The starting design is a nanobody that sits across helices and loops of a fungal dephospho-CoA kinase (COAE). Its three binding loops, CDR1 to CDR3, mostly meet the helices, while its framework rests against a loop near the target's C-terminus.

Target sequence: MPTTCHRPRDELIECVLKSDCVRIQKHTVKECLQDPELIKTLPENCQAIRFSFLECKRSLLDMRRRFRGPKAS

Starting nanobody: EVQLVESGGGVVQPGGSLRLSCAASGFTFRHYEMSWVRQAPGKGPEWVSYIVVGGDGTFYADSVKGRFTISRDNSKNTLYLQMNSLRPEDTALYYCARDKGFLSDPGFDYSSQGTLVTVSS

Computed backbone of the complex, before any changes:
């Protein structure tokens, strides 16, 4: 189901918005989920949601046999 | 300019091993999830493996689990695929791909040109 990852994504965004990474360190949600050092600072409940989202994304990738073709870098 | 340059392909016998490398430049490598994708002759692209930015997760297609290992070295801006116990059905053009973004729908915005892996005789 191509849209099933929106729910865990939205739950993750809400969790990260409440985290110290955003509220105290003043990083954006994107920064807190993009930088490995900031990711480590997220609370365990946010990490659980993060892995649920990642597994959802993996499932969609594994189910989709067609991708857009490679782009030259 | 975003560049992804792969290497390590070749011809190998069934049961053999190969290690692919993908050198990245033109972007902050450590901020992107990365994948390996393959395309066998006469078939469409097949996602093979995915590695997260946090260093705490690797994911594989069912067809390669237990045989392939994805890894990355952020200090060298390099992505790797260790392929063990190779089978003739692993024969394909292998390329690395950059994820569009962690919060985006699954998909890739840049990929390498590919390196041929042939598993035969």
């Amino acid at each position: 189901m191509p849209t099933t990852c929106h729910r865990p994504r939205d739950e993750l965004i809400e969790c990260v918005l409440k985290s110290d990474c955003v509220r105290i360190q003043k990083h954006t949600v994107k920064e807190c989920l993009q930088d490995p050092e900031l990711i480590k600072t997220l609370p365990e409940n946010c990490q659980a949601i993060r892995f649920s989202f990642l597994e959802c994304k993996r499932s969609l990738l594994d189910m989709r046999r067609r991708f857009r073709g490679p782009k030259a870098s | 300019e975003v560049q992804l340059v792969e290497s390590g392909g070749g011809v190998v016998q069934p049961g053999g091993s190969l290690r692919l490398s993908c050198a990245a430049s033109g972007f902050t490598f450590r901020h992107y999830e990365m994948s390996w994708v393959r395309q066998a002759p006469g078939k469409g692209p097949e996602w093979v493996s995915y590695i997260v930015v946090g260093g705490d997760g690797t994911f594989y297609a069912d067809s390669v689990k237990g045989r392939f290992t994805i890894s990355r070295d952020n200090s060298k801006n390099t992505l790797y695929l260790q392929m063990n116990s190779l089978r003739p059905e692993d024969t394909a053009l292998y390329y690395c791909a950059r994820d569009k973004g962690f919060l985006s729908d699954p998909g890739f915005d840049y990929s390498s040109q590919g390196t041929l892996v042939t598993v035969s005789s």

Residues are numbered sequentially along each chain, not by an antibody scheme. The binder's Tyr50, Val52 and Phe59 gather around target Leu54, and its Val37, Pro45, Trp47 and Phe108 surround target Phe67. In CDR3, Phe102 and Leu103 both lean on target Leu33. All structures and binding effects described here are computed, not measured.

Each mutant is compared with its parent, the best design up to that point.

## Phe108Trp

Problem: What does a larger ring do late in the binder's CDR3?

Solution: Phe108Trp performs about like the parent in silico and is not kept. Tryptophan touches the same target residues, Leu61 and Phe67, so its extra surface finds no new partner.

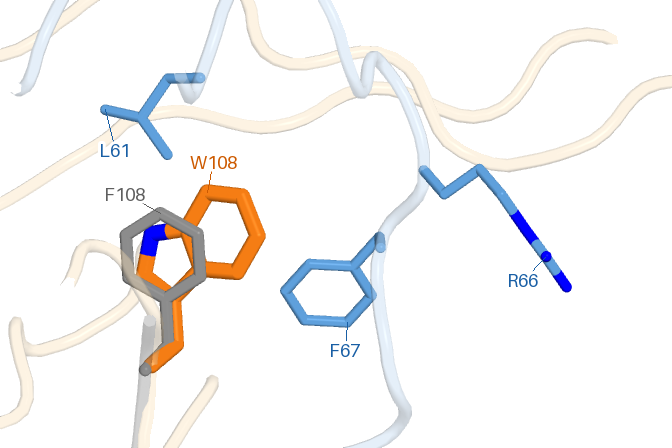
Phe108Trp, with the old side chain in gray, the new one in orange, and target Leu61, Arg66 and Phe67 in blue. Throughout, dashed lines are the polar contacts of just the one model drawn; the discussion ignores those that don't recur across predictions.

## Asp109Glu

Problem: Does lengthening the neighboring acid matter?

Solution: Asp109Glu leaves predicted affinity essentially unchanged, so the parent stays. Aspartate only grazes target Lys71 and glutamate has no consistent partner, suggesting little is at stake here.

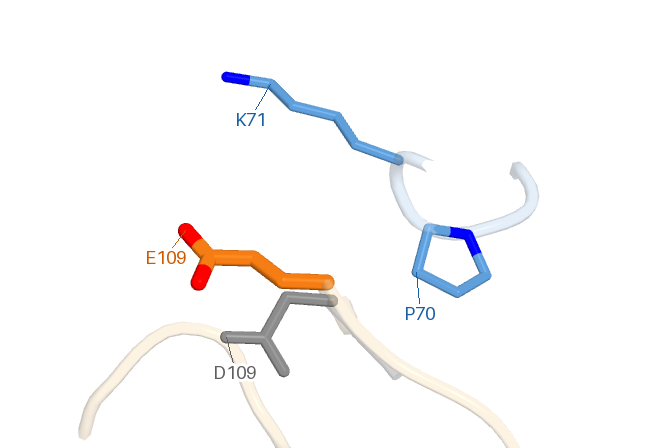
Asp109Glu beside target Pro70 and Lys71.

## Ser104Asn

Problem: How does an amide compare with a hydroxyl in the middle of CDR3?

Solution: Ser104Asn is level with the parent by the score and is set aside. Serine brushes target Lys57, and the longer asparagine adds only a faint touch on target Phe53.

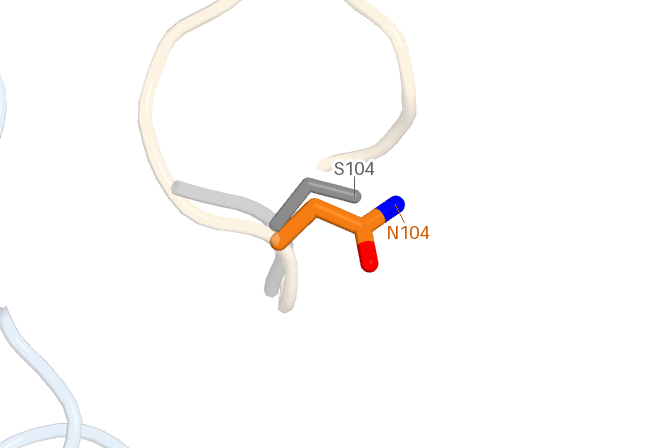
Ser104Asn, with no target residue close enough to draw.

## Asp105Leu

Problem: What if the next CDR3 residue turns from acidic to hydrophobic?

Solution: Asp105Leu is predicted to bind about as tightly as the parent, which stays. A hydrogen bond to target His6 gives way to a glancing contact with target Leu60. That bond seems dispensable, or its loss is offset.

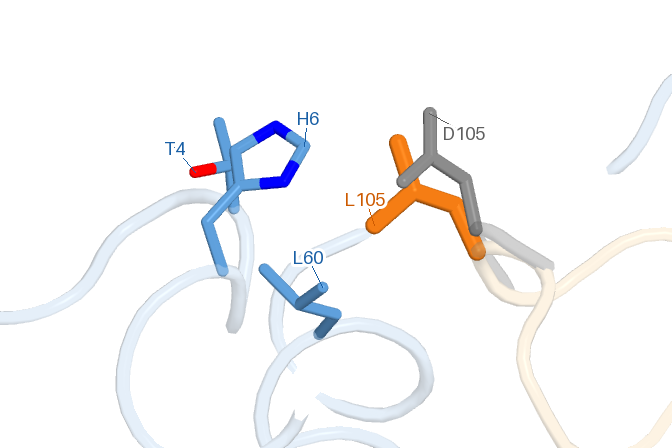
Asp105Leu with target Thr4, His6 and Leu60.

## Asp109Ser

Problem: What happens without the charge at binder position 109?

Solution: Asp109Ser makes no appreciable difference in silico and is not adopted. A backbone hydrogen bond with target Ser73 replaces the marginal contact with target Lys71. Since aspartate, glutamate and serine fare alike, the charge appears unimportant.

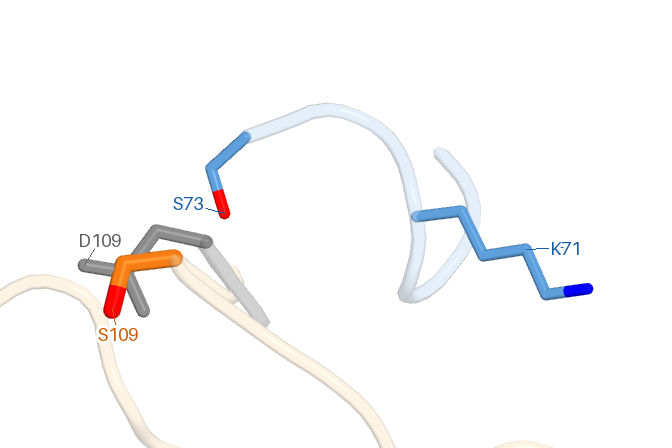
Asp109Ser near target Lys71 and Ser73.

## Phe102Val

Problem: How does a small branched side chain fare in place of this CDR3 ring?

Solution: Phe102Val is predicted to bind more tightly and becomes the parent. Phenylalanine lies against target Leu12, Leu33, Phe53 and Leu54, with a backbone hydrogen bond to target Lys57. Valine touches just Leu33 and Gln34 on the target.

Elsewhere, binder Glu33 gains a salt bridge to target Lys57, binder Val53 reaches target Ile39, and binder Phe59 meets target Phe51, although some framework contact with the target's C-terminal loop is lost. The bulky ring may have kept the rest of the nanobody from settling against the helices.

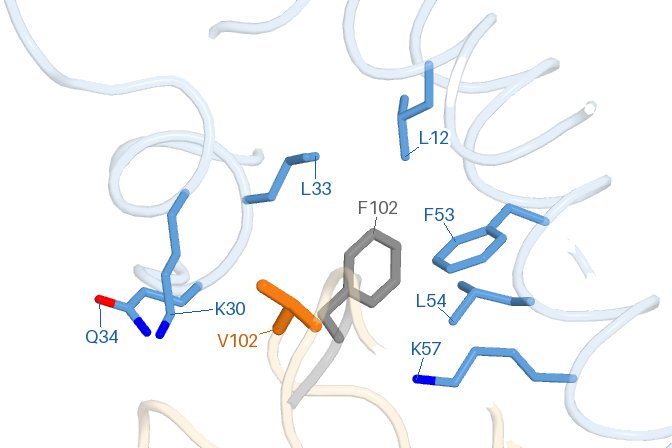
Phe102Val among target Leu12, Leu33, Gln34, Phe53, Leu54 and Lys57.

## Val53Leu

Problem: What does one more carbon do at this CDR2 position?

Solution: Val53Leu underperforms by a wide margin in silico and is dropped. Valine fits against target Gln34 and Ile39, whereas leucine retains only Gln34. Binder Asp56 and Phe59 also lose target Phe51. Both side chains are hydrophobic, so shape is the likely issue: leucine is longer and branches farther from the backbone.

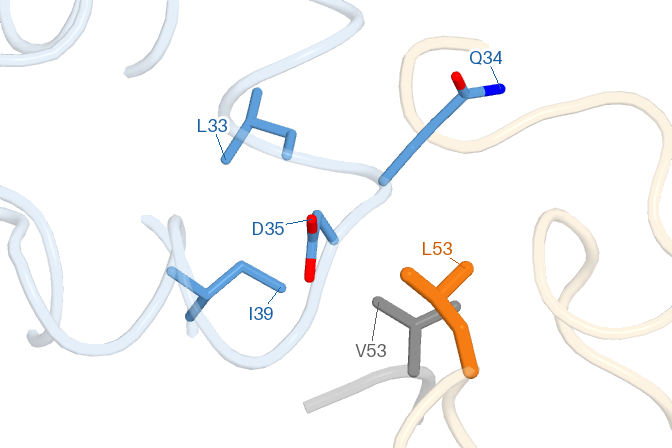
Val53Leu with target Leu33, Gln34, Asp35 and Ile39.

## Pro106Tyr

Problem: How does CDR3 respond when its proline becomes tyrosine?

Solution: Pro106Tyr is expected to reduce affinity, so proline stays. Both residues contact target Leu60 and Leu61 and hydrogen-bond to target Arg64. Tyrosine also rests against that arginine but gives up target Lys57. Proline restricts the backbone and may hold the loop in a useful shape.

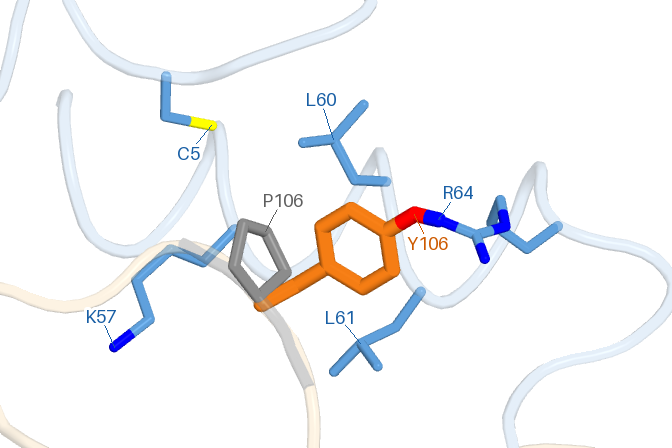
Pro106Tyr with target Lys57, Leu60, Leu61 and Arg64.

## Phe108Tyr

Problem: What comes of adding a hydroxyl to the ring at binder position 108?

Solution: Phe108Tyr is inferior by the score and is not kept. In this parent, phenylalanine touches target Leu61 and Pro70, and tyrosine loses the proline. A hydroxyl at the tip of a rigid ring may be awkward to fit beside the target's loop.

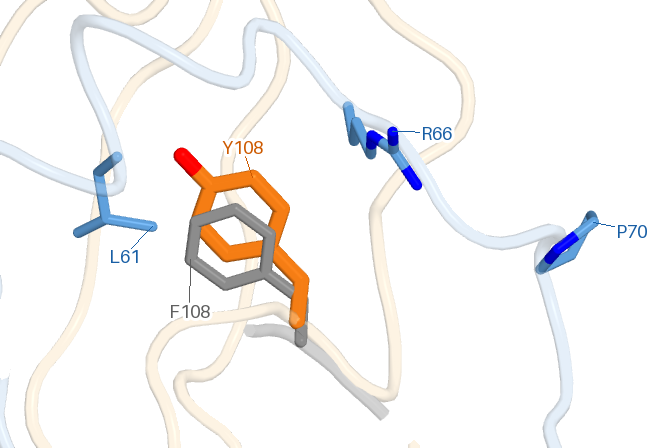
Phe108Tyr near target Leu61, Arg66 and Pro70.

## Glu33Trp

Problem: How does a large aromatic compare with an acid in CDR1?

Solution: Glu33Trp is predicted to bind far more weakly, and the parent stands. Tryptophan spreads over target Phe53, Leu54 and Lys57 but cannot replace glutamate's salt bridge to that lysine. Binder Tyr50 also loses target Leu54, and binder Val53 loses target Ile39. Lost charge pairing and added bulk probably both contribute.

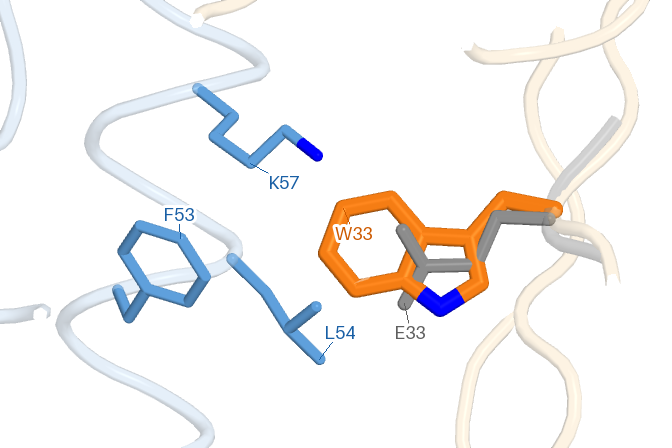
Glu33Trp against target Phe53, Leu54 and Lys57.

## Phe108Asn

Problem: What about a small polar residue at binder position 108?

Solution: Phe108Asn outperforms the parent in silico and is carried forward with Val102. The nanobody shifts its pose. Where phenylalanine touches target Leu61 and Pro70, asparagine lies against target Phe67 and Arg68 and hydrogen-bonds with the arginine's backbone. Binder Ser35 and Trp47 gain contact with target Phe67, while some contacts on the helices disappear.

A compact amide can pair with exposed backbone in a loop, which may be why it helps where tryptophan and tyrosine do not.

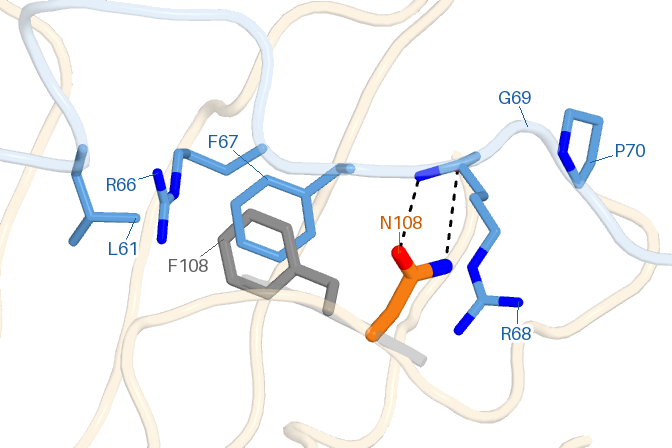
Phe108Asn with target Leu61 and the stretch from Arg66 to Pro70.

## Gly57Ile

Problem: What happens when a CDR2 glycine acquires a hydrophobic side chain?

Solution: Gly57Ile is expected to enhance affinity and joins the parent. Glycine has no lasting contact, while isoleucine skims target Arg50, Phe51 and Leu54. Elsewhere, binder Val53 gains target Pro36 and binder Ser104 gains a backbone hydrogen bond to target Lys57, but binder Arg30 loses its salt bridge to target Asp35. Isoleucine may cover the edge of a hydrophobic patch, though such light contacts explain the gain only partly.

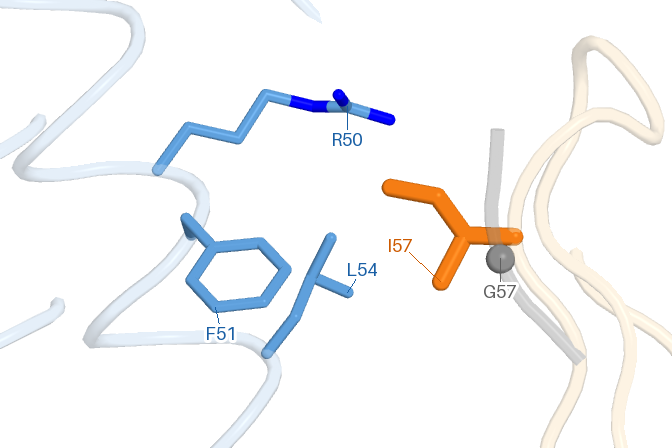
Gly57Ile beside target Arg50, Phe51 and Leu54.

## Ser104Tyr

Problem: Does a much larger side chain matter at binder position 104?

Solution: Predicted binding hardly moves with Ser104Tyr, so serine stays. Either residue hydrogen-bonds to target Lys57 through its backbone. Together with the asparagine result, this suggests the side chain matters little.

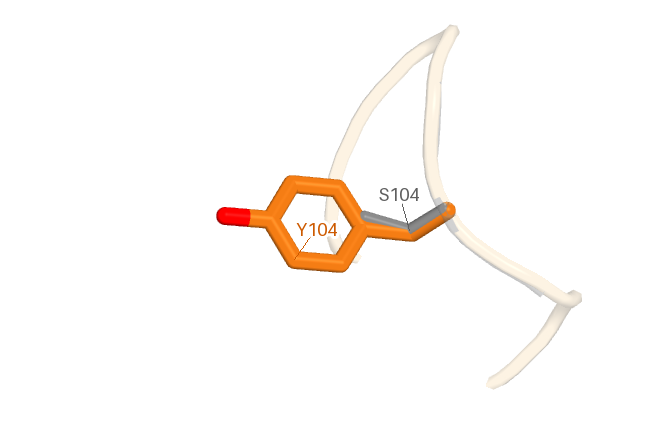
Ser104Tyr, with no target residue near enough to show.

## Gly107Gln

Problem: What does a long polar side chain do in place of this CDR3 glycine?

Solution: Gly107Gln underperforms in silico and is discarded. Glycine lightly touches target Arg66 and Phe67, whereas glutamine grazes target Arg68. Binder Ser35 loses target Phe67, and binder Val53 loses target Pro36. Glycine's small size or flexibility may let CDR3 nestle against the target's loop.

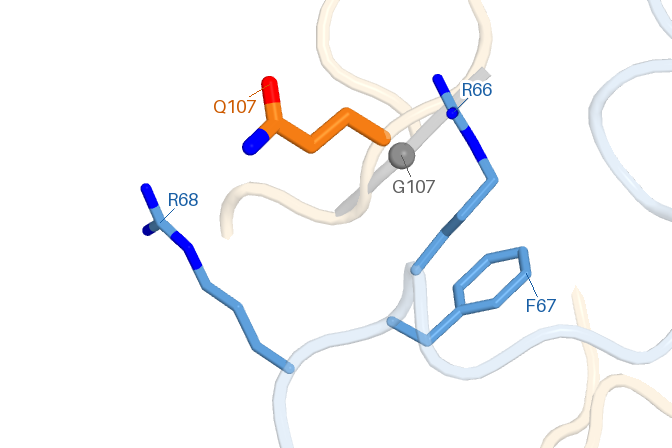
Gly107Gln with target Arg66, Phe67 and Arg68.

## Ser35Asp

Problem: How does a negative charge fare at the edge of CDR1?

Solution: Ser35Asp roughly ties with the parent by the score and is not taken up. Both small residues rest against target Phe67, and the new charge finds no salt bridge on the target.

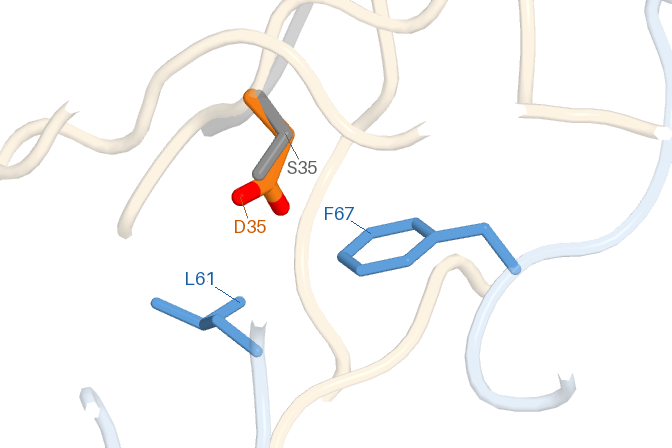
Ser35Asp near target Leu61 and Phe67.

## Val52Ala

Problem: What follows from trimming this CDR2 valine?

Solution: Weaker binding is predicted for Val52Ala, so valine remains. Valine sits against target Leu54, while alanine scarcely reaches it or target Arg50. Binder Ile57 picks up contact with that leucine, but apparently cannot make up for the missing hydrophobic surface.

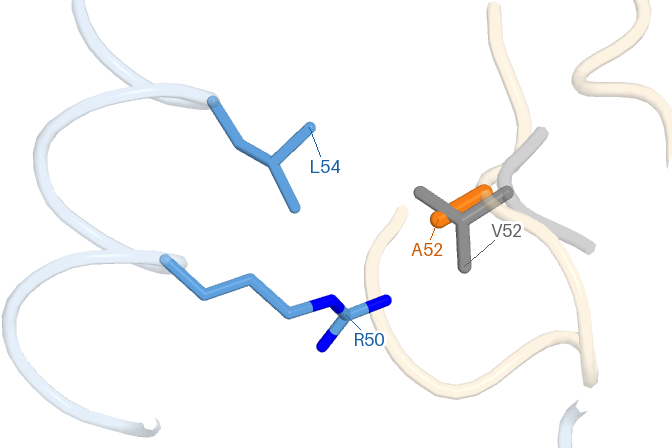
Val52Ala with target Arg50 and Leu54.

## Phe59Asp

Problem: How does an acid compare with the ring just after CDR2?

Solution: Phe59Asp is expected to reduce affinity sharply and is rejected. Phenylalanine spans target Leu54, Arg58 and Leu61 along one helix face. Aspartate forms a salt bridge with the arginine but abandons both leucines, and binder Asp62 loses its own bridge to that arginine. New charge pairs, here and elsewhere, seem a poor trade for the ring's hydrophobic cover.

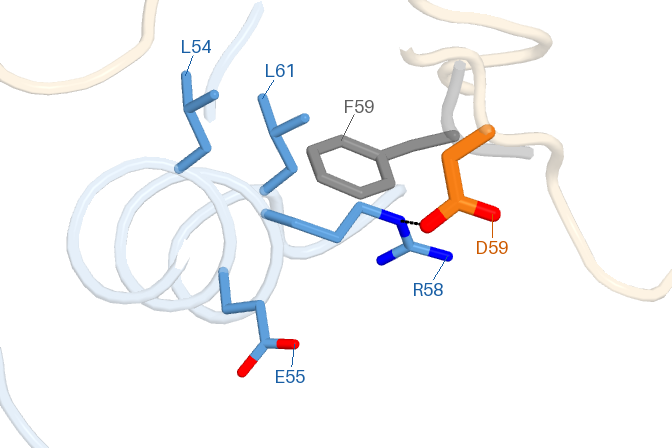
Phe59Asp against target Leu54, Glu55, Arg58 and Leu61.

## What this target wants

The best design of the series carries Phe102Val, Phe108Asn and Gly57Ile. It far outperforms the starting nanobody in silico, and its interface is modelled with confidence.

Final nanobody: EVQLVESGGGVVQPGGSLRLSCAASGFTFRHYEMSWVRQAPGKGPEWVSYIVVGGDITFYADSVKGRFTISRDNSKNTLYLQMNSLRPEDTALYYCARDKGVLSDPGNDYSSQGTLVTVSS

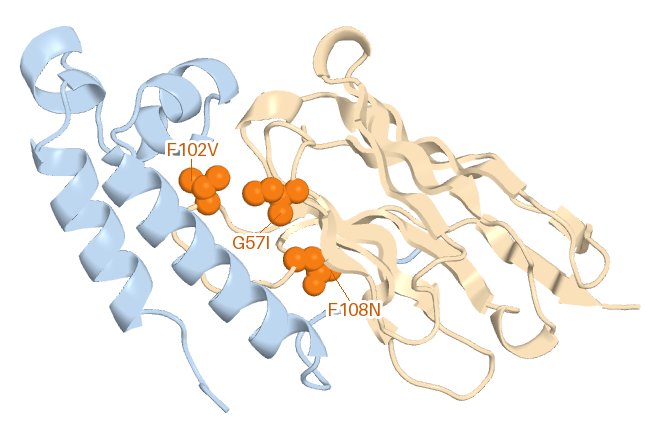
The final complex, with the target in pale blue, the binder in pale orange, and side chains that differ from the start as orange spheres.

On the target's helices, the predictions favor fitted hydrophobic side chains and a well-placed acid. Binder Phe59 and Val52 cover target Leu54, with binder Ile57 at the margin, and binder Glu33 pairs with target Lys57. Near target Gln34, compact valines are preferred at binder positions 53 and 102.

Against the target's C-terminal loop, they favor a small amide at binder position 108 that can hydrogen-bond to the backbone of target Arg68, preceded by the binder's Pro106 and Gly107. Binder positions 35, 104, 105 and 109 tolerate the substitutions tried.

The changes to avoid in the binder, by these predictions, are extra bulk at 53, 102 or 107, a ring at 108, tyrosine at 106, a large aromatic in place of the acid at 33, and loss of hydrophobic surface at 52 or 59, even in exchange for a salt bridge.